# Fitting a nanobody to a beta-lactamase hydrolase-like protein

A site that mixes greasy side chains with acidic ones poses a chemical problem: a binder must cover the former without stripping water from the latter and leaving them unpartnered. The target here, a beta-lactamase hydrolase-like protein phosphatase-like domain-containing protein from Pseudomonadota, presents such a site.

Target sequence: MDIRVITPEFSAAPQIEATDLPAIADAGYKTLICNRPDGEAPDQTGSDEMAAAAKAAGLTFHLVPFAGMISPETQAAFDAVMDSAEGPVLAYCRSGTRSTTIWALSMARSTESDALISAAAGGGYDLAPMKPMMDARRG

Starting nanobody: QVQLVESGGGLVQPGGRLRLSCAASGFIFSFYSMQWYRQSPGTERELVAAIRYNGKRTDYGDSVKGRFTISRDNAKTTVYLEMNSLKPEDTATYYCSARAIRKNYWGRGTQVTVSS

The two are predicted to dock like this:
């Protein structure tokens, strides 16, 4: 598994497997978010299997799937999960990019976009192209 | 350079109140969950209160629930501890802490003494 630490409270990853979840729980994560719609790849572990494995490992699981543009409804669902989550949080999608993007947009209302871009870069994600969207959320 | 600087400690009578502040610098404050710990001589440091990075979740030690309130102001990069109904057993050095990936950062502490 390939966990990309973004902040002390949030990490992203490419697709993870049900067998990774005990180690994720042992590493101190409390909440797992799947941002990947089911069926994107033929060998993709589905969200139902991941939810069951997360419960067995003592992790809280949330499914907030999206591809392409993030709808206001999807952003609100992600924000609500982050507001209620017992941390730290791990989110995954195909590469971790969608997970890191929606996280950055969630934080952008209260955090400068340059700080978010720098944190994402520390995990290997280039969010510089998203700066205008983050700045728009800041107000 | 991470710095956490506590203030607001002092001598107070039983039943009194104090407000502790912790000014933080050297890191992006809104990324960090913050805590208050306390320690009396001869004892282990104990968690008093914790607040999540976004302020949406708080936790308290059993001995202070209902009497103490943790809060944060991300614009001022400051975390607070409102202490009400103080008791002699609350006497301790109070430490501010920020959770980090490899280790917590700690302030130098501020003394609270509850005595008649």

All structures and binding outcomes here are computed, not measured. Numbering runs sequentially along each chain, without an antibody scheme. Each design makes replacements in the working design, the best nanobody so far, within its binding loops, CDR1 to CDR3.

## S33Y, R52H and K56R

Binder Ser33 hydrogen-bonds to target Glu9, Arg52 forms a salt bridge with the same residue, and Lys56 rests against target Asp83. Replacing all three is expected to weaken binding greatly.

Arg56 pairs with target Asp83 but sits near the target's positive Arg109. Both polar links to Glu9 disappear, which may add to the cost.

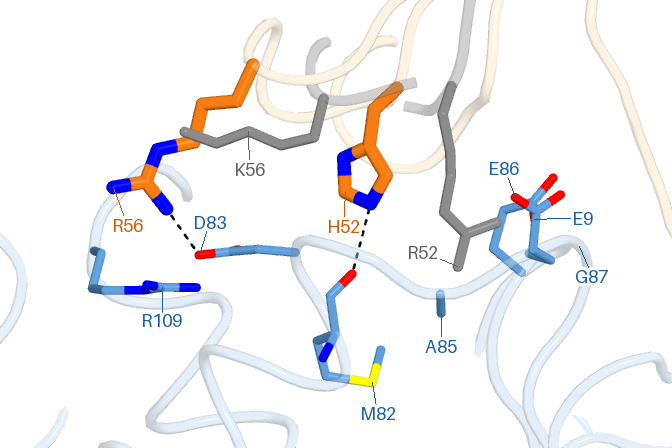
R52H and K56R near target Glu9, Asp83 and Arg109, with old side chains gray, new ones orange and target residues blue. Here and below, any dashes link polar atoms that lie close in one sampled model; the text follows the consensus of the predictions, so the two can differ.

## F31Y, Y53R and R57E

Binder Phe31 nestles among target Thr7, Trp103, Met107, Thr111, Leu116 and Ala119. Tyr53 touches target Glu9 and Met107, while Arg57 pairs with target Glu86. Judged against the working design, this variant's predicted hold is far looser.

No reliable binding pose emerges. Polar groups entering a greasy patch and an acid facing Glu86 are both plausible causes.

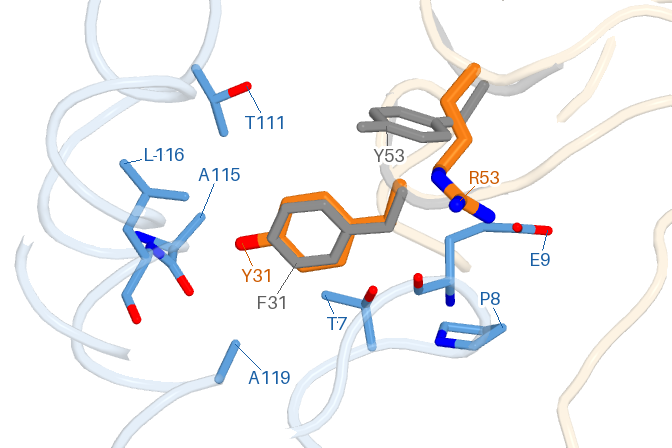
F31Y and Y53R, laid onto the earlier pose, near target Thr7, Glu9 and Leu116.

## S33A and A100E

Binder Ser33 hydrogen-bonds to target Glu9, and Ala100 only grazes target Pro8. Following these replacements, the nanobody is predicted to bind more strongly, and it becomes the working design.

Ala33 lies against Glu9, and Glu100 reaches Pro8. Binder Arg52 and Tyr53 also gain contact with target Met82. Closer packing may outweigh the lost hydrogen bond, though neither replacement can be credited alone.

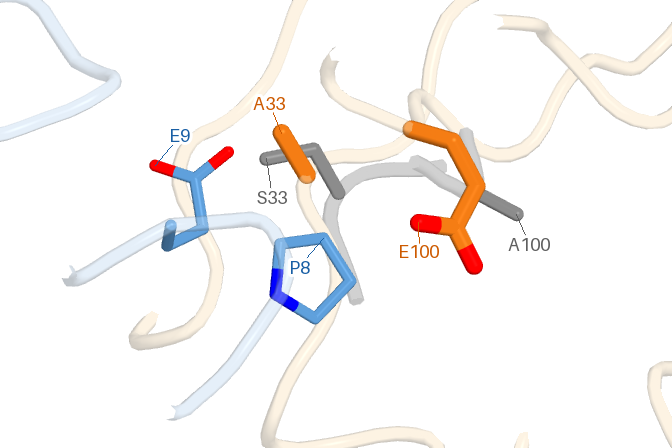
S33A and A100E beside target Pro8 and Glu9.

## Y32R and Y53L

Binder Tyr32 leans on target Pro8, and Tyr53 now covers target Glu9, Met82 and Met107. The computed effect of replacing both is strongly detrimental.

Arg32 still meets Pro8, but Leu53 loses Met82. Flat aromatic rings may fit these surfaces better.

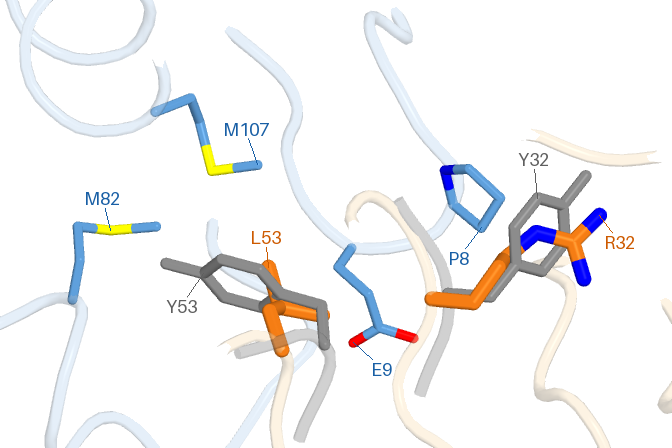
Y53L and Y32R near target Pro8, Met82 and Met107.

## R52N

Binder Arg52 pairs with target Glu9 and hydrogen-bonds to the target backbone at Met82 and Ala85. R52N is expected to improve binding and is carried forward.

Asn52 bonds to the backbone of target Asp83, and binder Ser30 gains a hydrogen bond to target Thr111. A compact polar side chain may fit this backbone well enough to make the salt bridge dispensable.

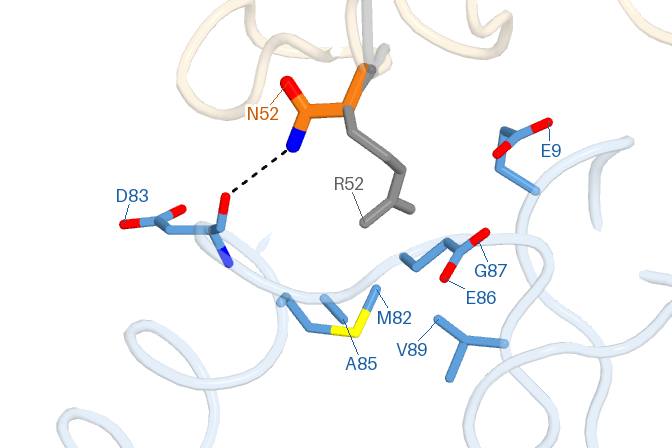
R52N among target Glu9, Met82, Asp83 and Ala85.

## Y53V and R99L

Binder Tyr53 covers target Met82 and Met107, while Arg99 pairs with target Glu9 and bonds to the target backbone at Gly87. Compared with the working design, the variant's modelled grip is much looser.

It finds no dependable pose. Valine probably cannot span both methionines, and leucine cannot form a salt bridge.

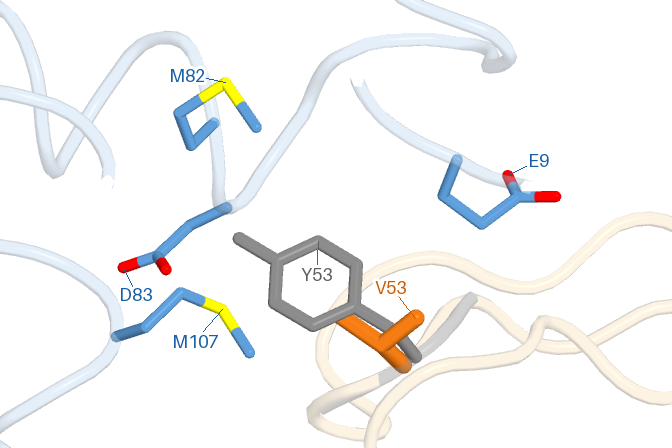
Y53V, laid onto the earlier pose, near target Met82 and Met107.

## Y53R, K56P and I101N

Binder Tyr53 sits on the target methionines, Lys56 pairs with target Asp83, and Ile101 touches target Val5 and Pro8. With these replacements, predicted binding is far weaker.

The nanobody's placement is uncertain. Two nonpolar contacts receive polar side chains, and proline may distort CDR2.

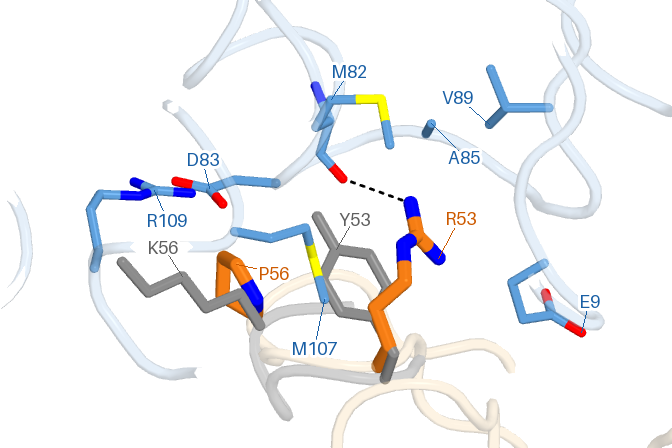
Y53R and K56P near target Met82, Asp83 and Met107.

## I28L, Y32D and E100G

Binder Ile28 brushes target Ala115, while Tyr32 and Glu100 both rest on target Pro8. The predicted effect of these replacements is severely detrimental.

No pose is trustworthy, but aspartate and glycine would probably leave Pro8 poorly covered.

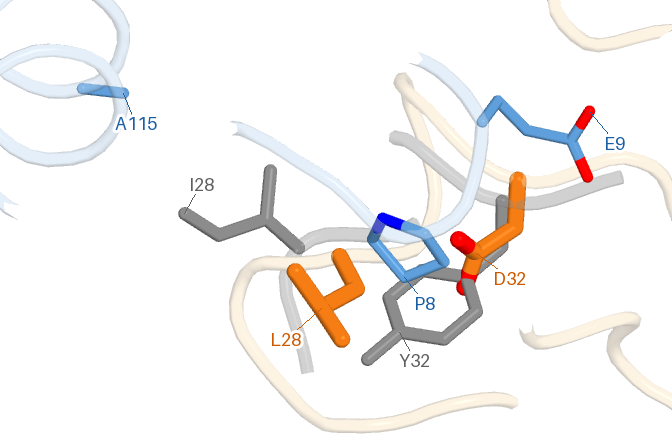
Y32D and I28L near target Pro8, Glu9 and Ala115.

## I28T, R57S and E100A

Binder Ile28 skims target Ala115, Arg57 lies along target Ser84 to Glu86, and Glu100 meets target Pro8. These replacements are expected to weaken binding.

All three new side chains make only glancing contact. Lost reach at binder positions 57 and 100 is a likely reason.

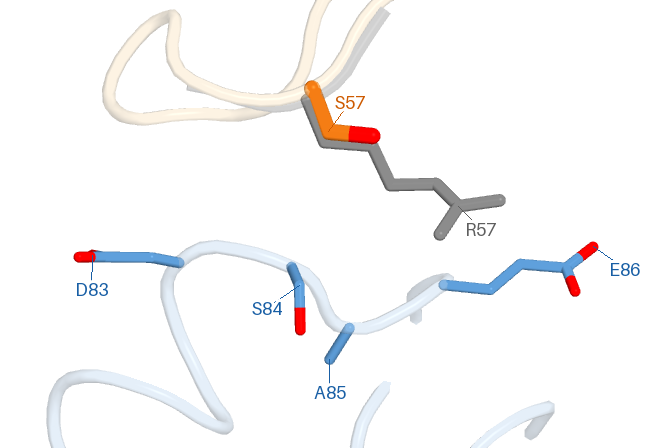
R57S beside target Asp83, Ser84, Ala85 and Glu86.

## Y53F, N54R and K103G

Binder Tyr53 covers target Met82 and Met107, Asn54 hydrogen-bonds to target Asp83, and Lys103 has no lasting target contact. Judged against the working design, this variant's predicted hold is firmer, so all three replacements are kept.

Phe53 retains both methionines and adds target Glu9. Arg54 forms salt bridges with target Asp79 and Asp83, lies against Met82 and bonds to the backbone of target Ser106. Gly103 makes no steady contact. The arginine's network is an attractive explanation, although this design does not isolate it.

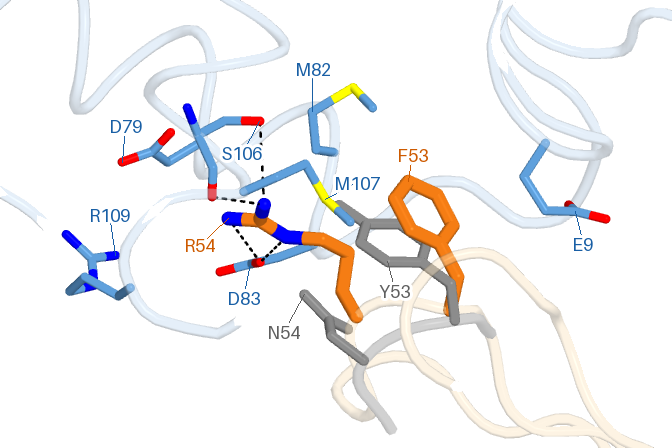
N54R and Y53F among target Asp79, Met82, Asp83, Ser106 and Met107.

## F31R and E100Q

Binder Phe31 occupies the pocket around target Trp103 and Leu116, and Glu100 touches target Pro8. After these replacements, the nanobody is predicted to bind far more weakly.

No convincing pose is found. Putting a charge in that largely nonpolar pocket is the likelier problem.

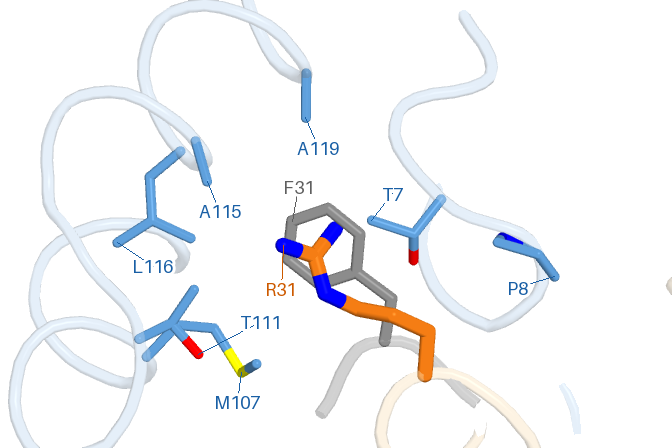
F31R near target Thr7, Met107, Leu116 and Ala119.

## F31L and R54K

Binder Phe31 fills the same pocket, while Arg54 bridges target Asp79 and Asp83. The computed effect of this pair of replacements is strongly unfavorable.

Leu31 keeps only target Thr7, and Lys54 pairs with Asp83 but misses Asp79. Preserving greasiness and charge appears insufficient when shape changes.

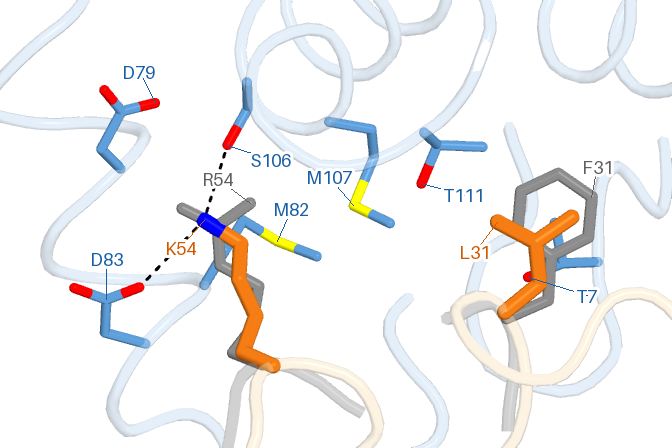
F31L and R54K near target Thr7, Asp79, Asp83 and Met107.

## F31R, R54Y and K56Y

Binder Phe31 sits in its pocket, Arg54 holds both target aspartates, and Lys56 touches target Asp83. Replacing them is expected to weaken binding sharply.

The complex cannot be modelled reliably. Positive charge leaves the acidic patch and appears at the greasy one, probably suiting neither.

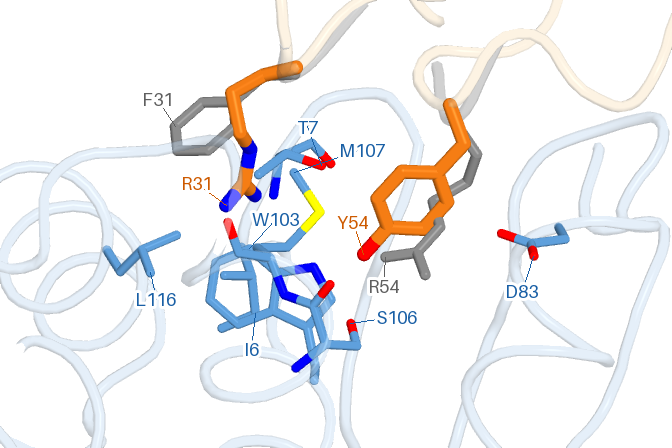
F31R and R54Y, laid onto the earlier pose, near target Asp83, Trp103 and Met107.

## R54Y

Binder Arg54 engages target Asp79, Met82, Asp83 and Ser106. Relative to the working design, the R54Y variant's modelled hold is far looser.

Tyr54 contacts target Met82, Asp83 and Met107 and hydrogen-bonds to target Ser106 and Arg109, but both salt bridges are gone. This single replacement suggests that charge pairing matters more here than broad contact.

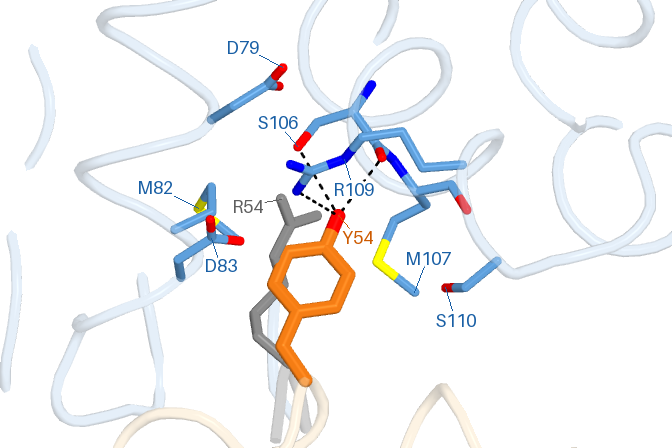
R54Y among target Asp79, Asp83, Ser106 and Arg109.

## N52Y, R54N and E100L

Binder Asn52 bonds to the target backbone at Asp83 and Ala85, Arg54 pairs with the target aspartates, and Glu100 meets target Pro8. Following these replacements, computed binding is much weaker.

Leu100 still covers Pro8, but Tyr52 makes only faint contacts, and Asn54 offers just a hydrogen bond to Asp83. The lost backbone bonds and salt bridges probably explain the decline.

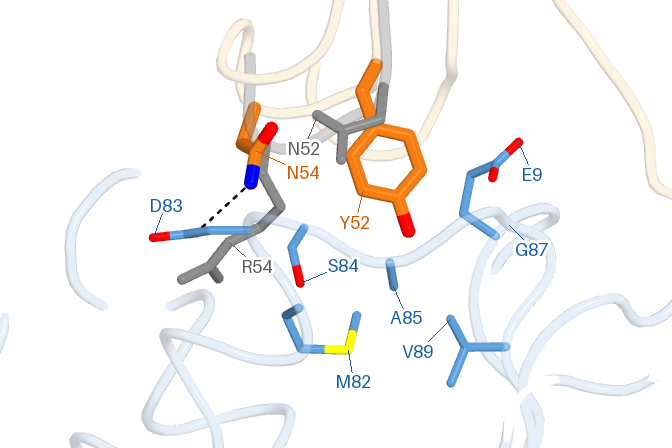
R54N and N52Y near target Met82, Asp83 and Ala85.

## F53R and K56E

Binder Phe53 lies over target Glu9, Met82 and Met107, and Lys56 adjoins target Asp83. The predicted effect of replacing both is highly detrimental.

No clear pose results. Arginine may suit the methionines poorly, and Glu56 may repel Asp83.

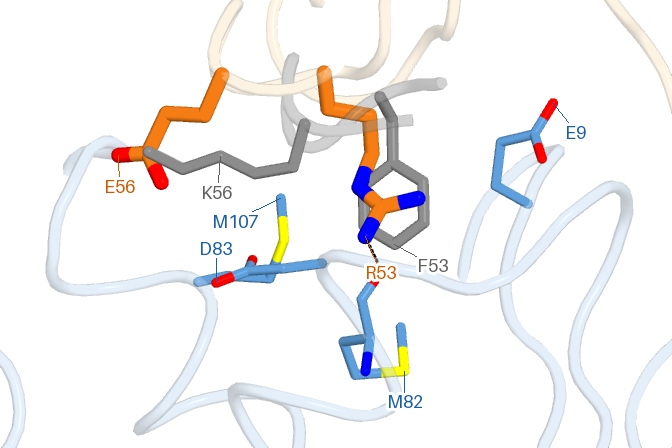
F53R and K56E near target Met82, Asp83 and Met107.

## F53H

Binder Phe53, touching target Glu9, Met82 and Met107, is now replaced alone. F53H is expected to weaken binding.

His53 keeps Glu9 and Met107 but loses Met82, and binder Arg57 loses its salt bridge to target Glu86. The smaller, more polar ring seems a poorer cover for the methionines.

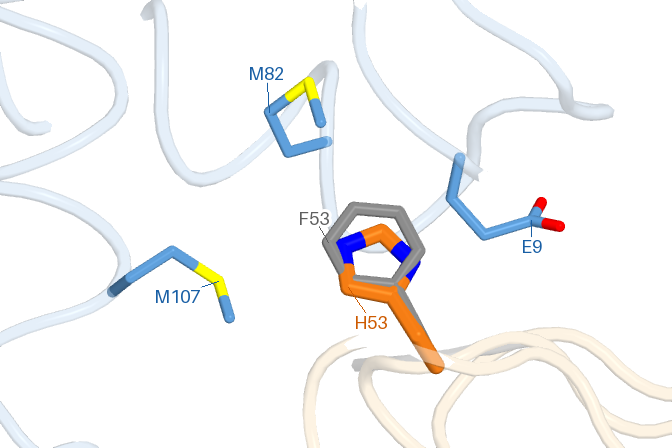
F53H beside target Glu9, Met82 and Met107.

## What this target asks of a binder

The best design carries S33A, R52N, Y53F, N54R, A100E and K103G. It is predicted to bind far better than the starting nanobody, with a confidently modelled interface.

Final sequence: QVQLVESGGGLVQPGGRLRLSCAASGFIFSFYAMQWYRQSPGTERELVAAINFRGKRTDYGDSVKGRFTISRDNAKTTVYLEMNSLKPEDTATYYCSAREIRGNYWGRGTQVTVSS

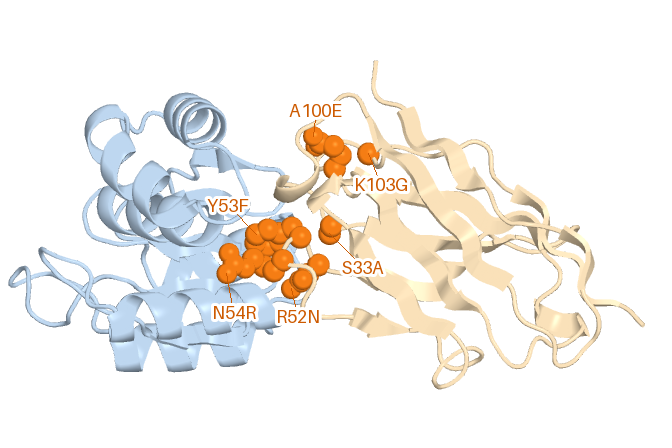
The final complex, with the target pale blue, the binder pale orange and side chains that differ from the start as orange spheres.

The predictions favor an interface built on binder positions 31, 53 and 54. Phenylalanine at 31 fills the pocket around target Trp103 and Leu116, although it is never replaced alone. Phenylalanine or tyrosine at 53 spans target Met82 and Met107. Arginine at 54 reaches both target Asp79 and Asp83.

Around these, the models prefer a compact asparagine at binder position 52 for bonding to the target backbone, and Ala33 together with Glu100 beside target Glu9 and Pro8. Binder Tyr32 and Ile101 also cover Pro8, while Arg57 and Arg99 pair with target Glu86 and Glu9, respectively.

The clearest changes to avoid are tyrosine at 54 and histidine at 53, each unfavorable alone in the predictions. Combined replacements also argue against charged or smaller aliphatic side chains at 31 and 53, acids at 56 and 57, and reduced coverage of target Pro8.